User: The target is a bacterial aldose 1-epimerase family protein.

Target sequence: MDIHRLHLDTPKGSSAPSRSAPSLGATISAAISAAGAELQSLRFGDAEVLWDAGPLWPRHAPLLFPIVGTLKGGSGFALPRHGFARDHAFAWISRSENACVLELRDDAETRACYPFPFQLRVSYSLDEAGFHMGLELRNPGEGPLPASLGLHPAFRWPLAPGLAKSAHRLVFDEQEPGPLRRLDHEGLLTPAQHPTPILDRVLPLHDGLFSEDALLFLEPRSQGLRLEAEGGPALAFQWEGFQHLGIWAKPAEGPEAGPGFLCIEPWSGYADPADWNGAFSDKPGSFVLAPGGSRRWSFGISRA

Starting minibinder: SFREFLLARMDDEQKERFEEFVAEFKEKFPEVSEEQIYSLQMSMYFRLGGDADAMLDELTPELREAAAEGSPSQLLDYLR

Reply: All structures and binding outcomes here are computed, not measured.

User: The binder's loop residue Ser71 has no steady target contact. Is p.Ser71Asp predicted to engage the target more strongly?

Reply: No, about as strongly. Asp71 also makes no lasting contact, and binder Asp77 loses its backbone hydrogen bond to target Trp57. The starting design remains the running best.

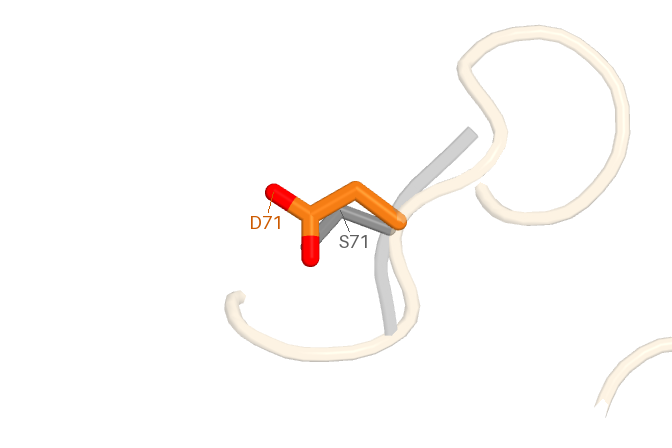
The binder's p.Ser71Asp, old side chain gray and new orange, with no target residue (blue in these close-ups) near enough to draw. Throughout, dashed lines are the polar contacts of just the one model drawn; the text follows the consensus of the predictions, so the two can differ.

User: Binder Asp11 is another loop residue off the interface. How should p.Asp11Asn rank against the running best?

Reply: Level in predicted binding, so it is not kept. Asn11 stays off the target, suggesting this charge matters little.

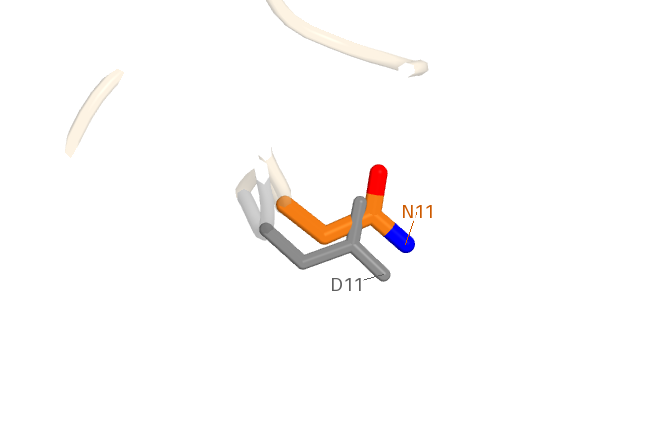
The p.Asp11Asn edit, with no target residue nearby.

User: Binder Arg47, in helix 3, meets target Asp87 through packing, a salt bridge and a backbone hydrogen bond, but lies near the like-charged target Arg59. Does p.Arg47Gln improve predicted binding?

Reply: No, it is on a par and is not adopted. Gln47 keeps the packing and backbone bond and trades the salt bridge for a hydrogen bond. Relief from repulsion may offset that trade.

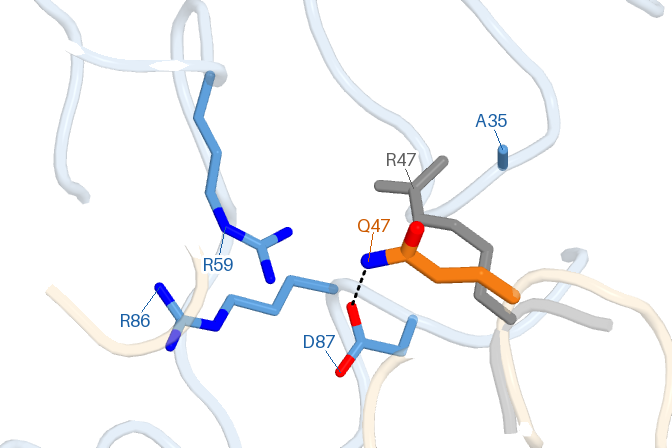
The p.Arg47Gln edit beside target Arg59, Arg86 and Asp87.

User: Binder Arg9, in helix 1, forms a salt bridge with target Glu109. Is p.Arg9Tyr expected to bind more tightly?

Reply: No, less tightly, so Arg9 stays. Tyr9 rests against target Ala112, which apparently cannot replace the charge pairing.

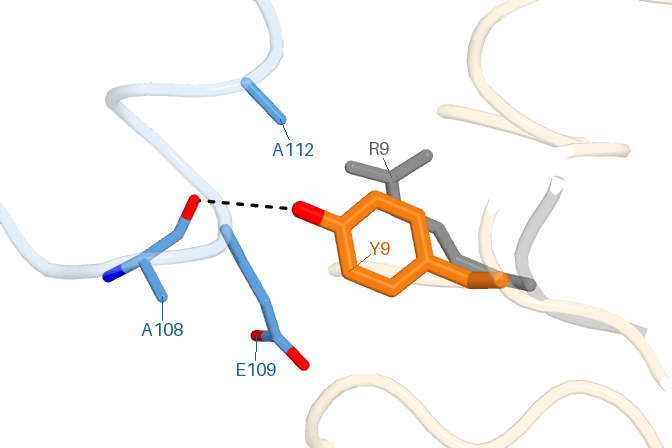
The p.Arg9Tyr edit beside target Ala108, Glu109 and Ala112.

User: Binder Tyr45, in helix 3, hydrogen-bonds to target Glu109. Does p.Tyr45Trp tighten or loosen the modelled complex?

Reply: Neither appreciably, so Tyr45 stays. Trp45 packs against Glu109 instead, suggesting that hydrogen bond is replaceable.

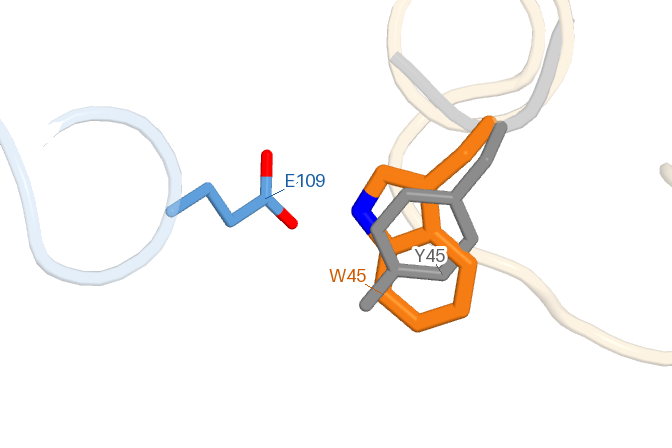
The p.Tyr45Trp edit beside target Glu109.

User: Back to binder Arg47, paired with target Asp87. Will p.Arg47Asp strengthen predicted binding?

Reply: No, it is far weaker and is dropped. The binder can no longer be placed reliably, plausibly because Asp47 brings a negative charge up against Asp87.

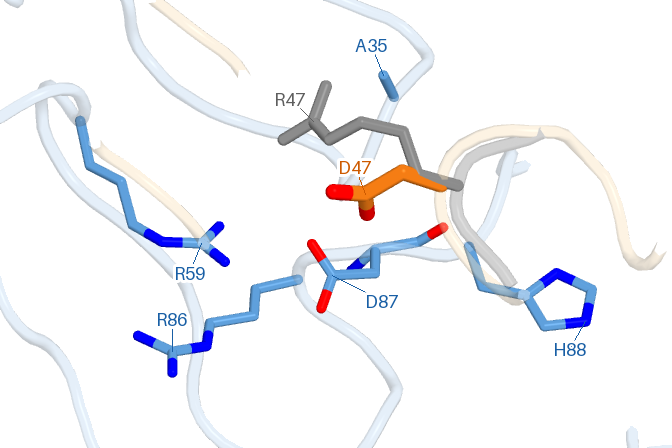
The p.Arg47Asp variant laid onto the earlier pose, beside target Arg59, Arg86, Asp87 and His88.

User: Binder Ala52, in helix 4, has no steady target contact. Where does p.Ala52Val rank?

Reply: Level with the running best in the prediction, so Ala52 stays. Val52 is also off the interface, and binder Phe46 loses touch with target Cys113 at no evident cost.

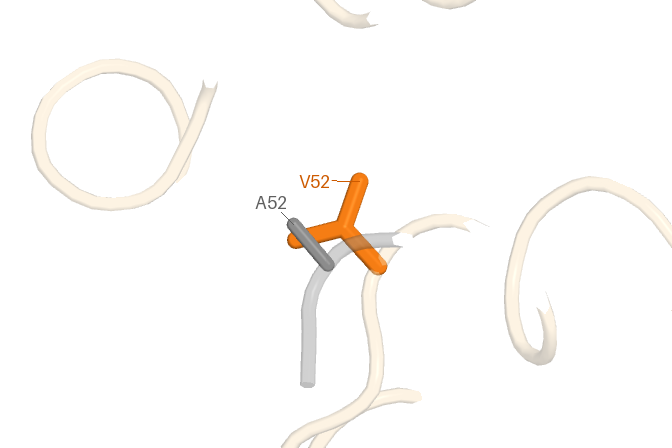
The p.Ala52Val edit, with no target residue nearby.

User: The binder's terminal Arg80 forms a salt bridge with target Asp213 and a backbone hydrogen bond to Arg86, and lies against Trp248 and the like-charged Arg81. Does p.Arg80Gln improve predicted binding?

Reply: No, binding declines, so Arg80 stays. Gln80 keeps the Arg86 and Trp248 contacts and reaches target Trp57. Losing the salt bridge is the likely cost, though binder Phe5 and Phe46 also slip off target Cys113.

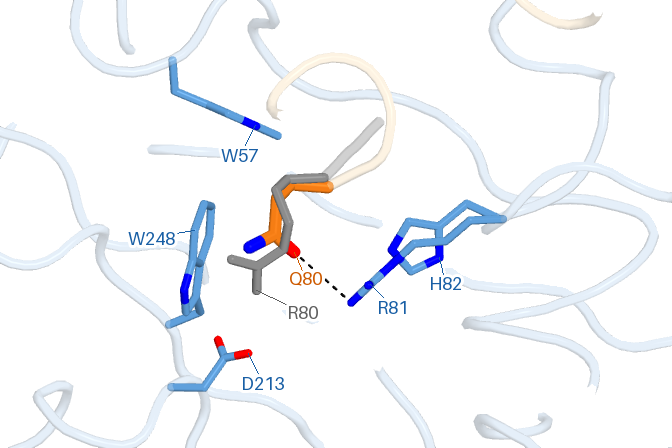
The p.Arg80Gln edit among target Trp57, Arg81, Asp213 and Trp248.

User: Binder Phe5, in helix 1, touches target Ala112 and Cys113. Binder Tyr78, in helix 5, lies against target Pro58 and Arg59, with a backbone hydrogen bond to the latter. Is p.Phe5Tyr/p.Tyr78Trp expected to bind more tightly?

Reply: No, about as tightly, and neither is kept. Tyr5 adds hydrogen bonds to target Glu109, and Trp78 preserves the old contacts. Packing lost by binder Met42 and Phe46 may cancel any gain.

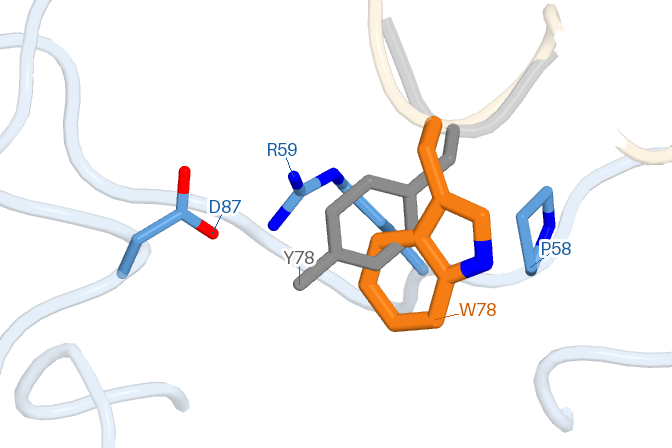
The p.Tyr78Trp edit beside target Pro58, Arg59 and Asp87.

User: In helix 3, binder Ser43 hydrogen-bonds to target Asp87, and binder Phe46 nestles among target Phe84, Asp87, His88, Glu109 and Cys113. Does p.Ser43Lys/p.Phe46Leu tighten or loosen the modelled complex?

Reply: It loosens it greatly, leaving no trustworthy pose, and is discarded. Leucine may underfill the ring's pocket, or lysine may crowd the serine's space; their effects cannot be separated.

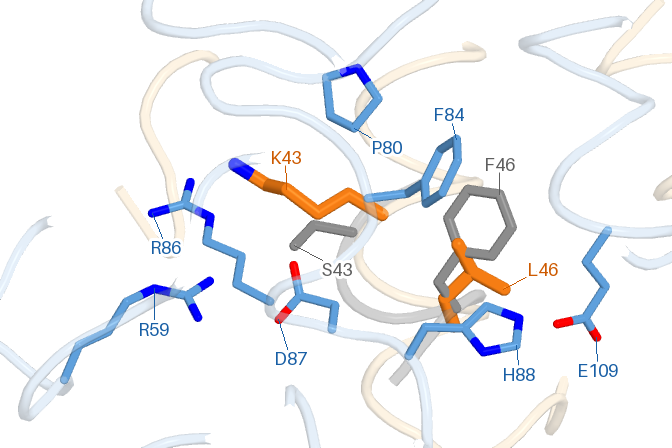
The p.Ser43Lys/p.Phe46Leu edits near target Arg59, Phe84, Asp87 and His88.

User: Binder Arg47 still pairs with target Asp87. Will p.Arg47Tyr engage the target more strongly?

Reply: No, far less strongly in the prediction, with no dependable placement, so Arg47 stays. Since glutamine is tolerated, lost charge alone is an unlikely explanation. A rigid ring probably fits poorly where slender, flexible side chains can.

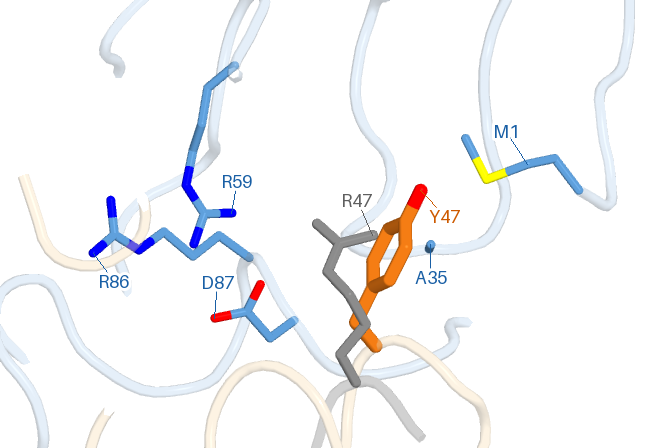
The p.Arg47Tyr edit beside target Ala35, Arg59, Arg86 and Asp87.

User: Binder Asp77, in helix 5, has a salt bridge to target Lys250, a backbone hydrogen bond to Trp57 and packing against Pro58. Binder Tyr78 rests on target Pro58 and Arg59. How does p.Asp77Ser/p.Tyr78Trp rank?

Reply: Level in predicted binding, so neither is adopted. Ser77 only grazes its partners, while Trp78 holds the old contacts. The salt bridge seems dispensable, at least alongside Trp78.

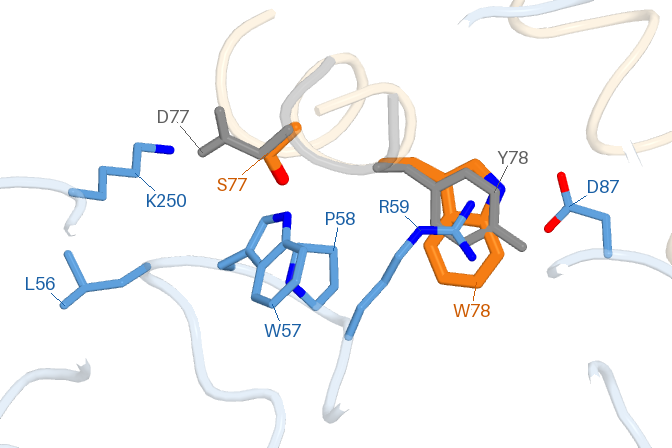
The p.Asp77Ser/p.Tyr78Trp edits near target Trp57, Pro58, Arg59 and Lys250.

User: Binder Phe46 fills the pocket by target Phe84 and His88, and binder Leu79, in helix 5, makes a backbone hydrogen bond to target Arg86. Does p.Phe46Glu/p.Leu79Val improve predicted binding?

Reply: No, it declines sharply, the pose becomes uncertain, and both are dropped. Glu46 would bury a negative charge near target Asp87 and Glu109, a likely cause, though Val79 may contribute.

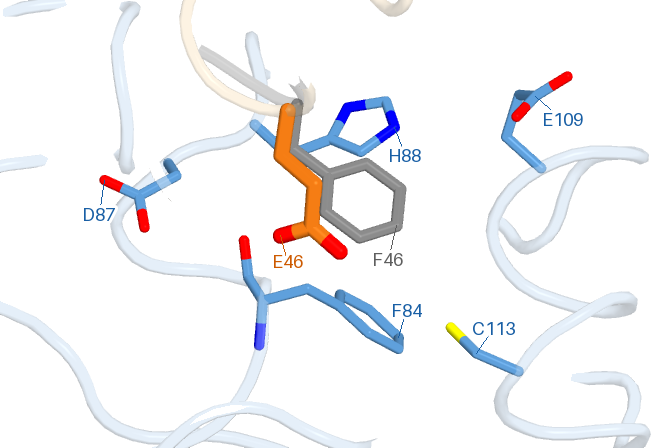
The p.Phe46Glu edit, with the variant laid onto the earlier pose, among target Phe84, Asp87, His88, Glu109 and Cys113.

User: Binder Phe2, in helix 1, lies against the target loop of Ala78, Leu79 and Pro80. Is p.Phe2Tyr expected to bind more tightly?

Reply: No, less tightly, so it is set aside. Tyr2 keeps that packing and hydrogen-bonds to the backbone of target Leu79, while binder Met42 loses target Cys113. The contacts do not clearly explain the decline; perhaps this largely nonpolar patch disfavors added bulk or polarity.

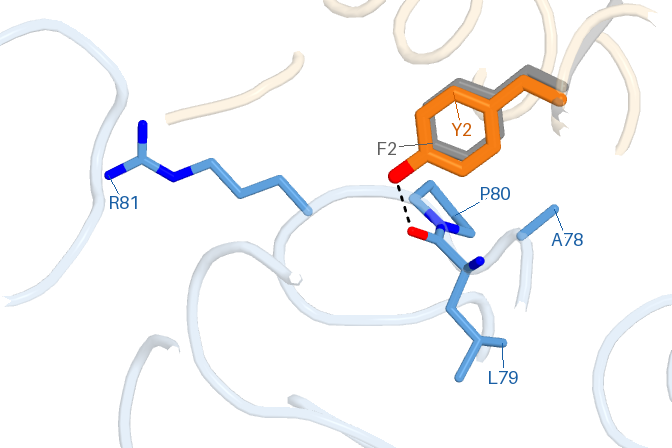
The p.Phe2Tyr edit beside target Ala78, Leu79 and Pro80.

User: Binder Pro61, in helix 4, has no steady target contact. Does p.Pro61Ala tighten or loosen the modelled complex?

Reply: It tightens it, and this becomes the running best. Ala61 stays off the target, and binder Met42 and Phe46 lose some packing, so contacts do not explain the gain. Alanine may suit the helix better.

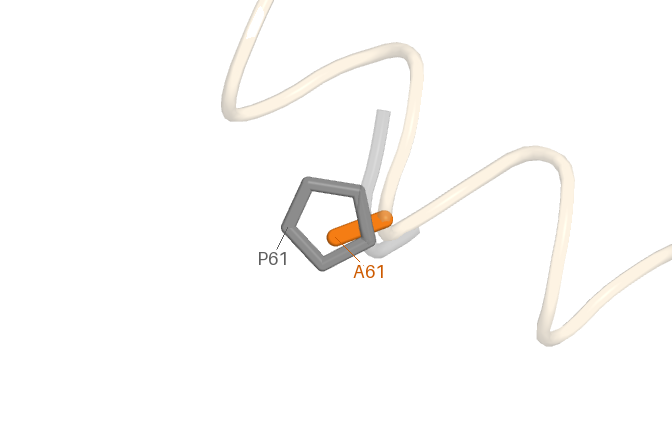
The p.Pro61Ala edit, with no target residue nearby.

User: In helix 3, binder Gln36 has no steady target contact, and binder Ser39 only brushes target Pro80 and Arg81. Will adding p.Gln36Glu/p.Ser39Asp strengthen predicted binding?

Reply: Yes, and both join Ala61 in the running best. Asp39 packs against both residues and hydrogen-bonds to the Arg81 backbone, while Glu36 stays clear. Binder Met42 regains target Pro80 but loses Cys113. Firmer contact with this loop plausibly helps, though neither edit is tested alone.

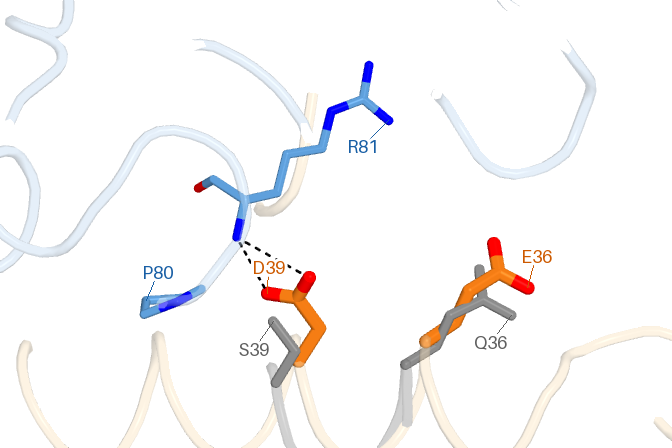
The p.Gln36Glu/p.Ser39Asp edits with target Pro80 and Arg81.

User: Binder Phe2 still touches target Ala78, Leu79 and Pro80. How does p.Phe2Met rank against the running best?

Reply: Above it in predicted binding, so it is carried forward. Met2 retains Ala78 and Pro80 but gives up Leu79. Given tyrosine's result, a slimmer, flexible nonpolar side chain may fit this loop better.

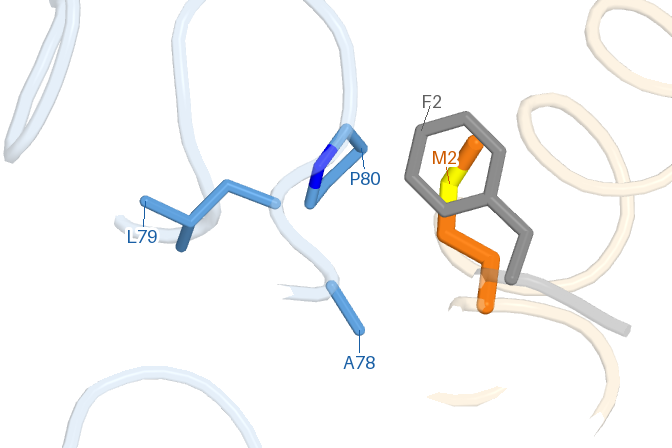
The p.Phe2Met edit beside target Ala78, Leu79 and Pro80.

User: Which design is best overall?

Reply: The one carrying p.Phe2Met/p.Gln36Glu/p.Ser39Asp/p.Pro61Ala, predicted to bind far better than the start, with a confidently modelled interface.

Final sequence: SMREFLLARMDDEQKERFEEFVAEFKEKFPEVSEEEIYDLQMSMYFRLGGDADAMLDELTAELREAAAEGSPSQLLDYLR

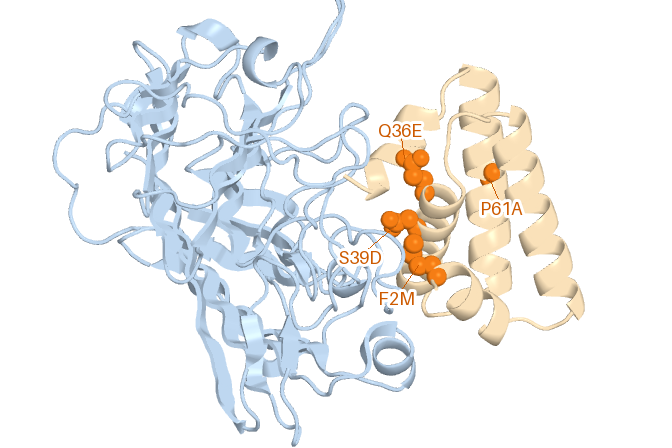
The final complex, target pale blue and binder pale orange, with changed side chains as orange spheres.

User: What does this target want from a binder?

Reply: The predictions favor a helix 3 anchored around target Asp87, with Ser43 hydrogen-bonding to it, Phe46 against target Phe84 and His88, and flexible, polar arginine or glutamine at binder position 47. They favor positive charges at binder positions 9 and 80, facing target Glu109 and Asp213. The target loop around Pro80 suits binder Met2, Met42 and Asp39, the last tested only with Glu36. Binder residues 77 to 80 supply backbone hydrogen bonds, and positions 5, 45 and 78 appear to accept other aromatic rings. Away from the interface, Ala61 is preferred to proline.

The predictions argue against aspartate or tyrosine at binder position 47, tyrosine at 2 or 9, and glutamine at 80. Replacing Phe46 also looks risky, although that evidence comes only from paired edits.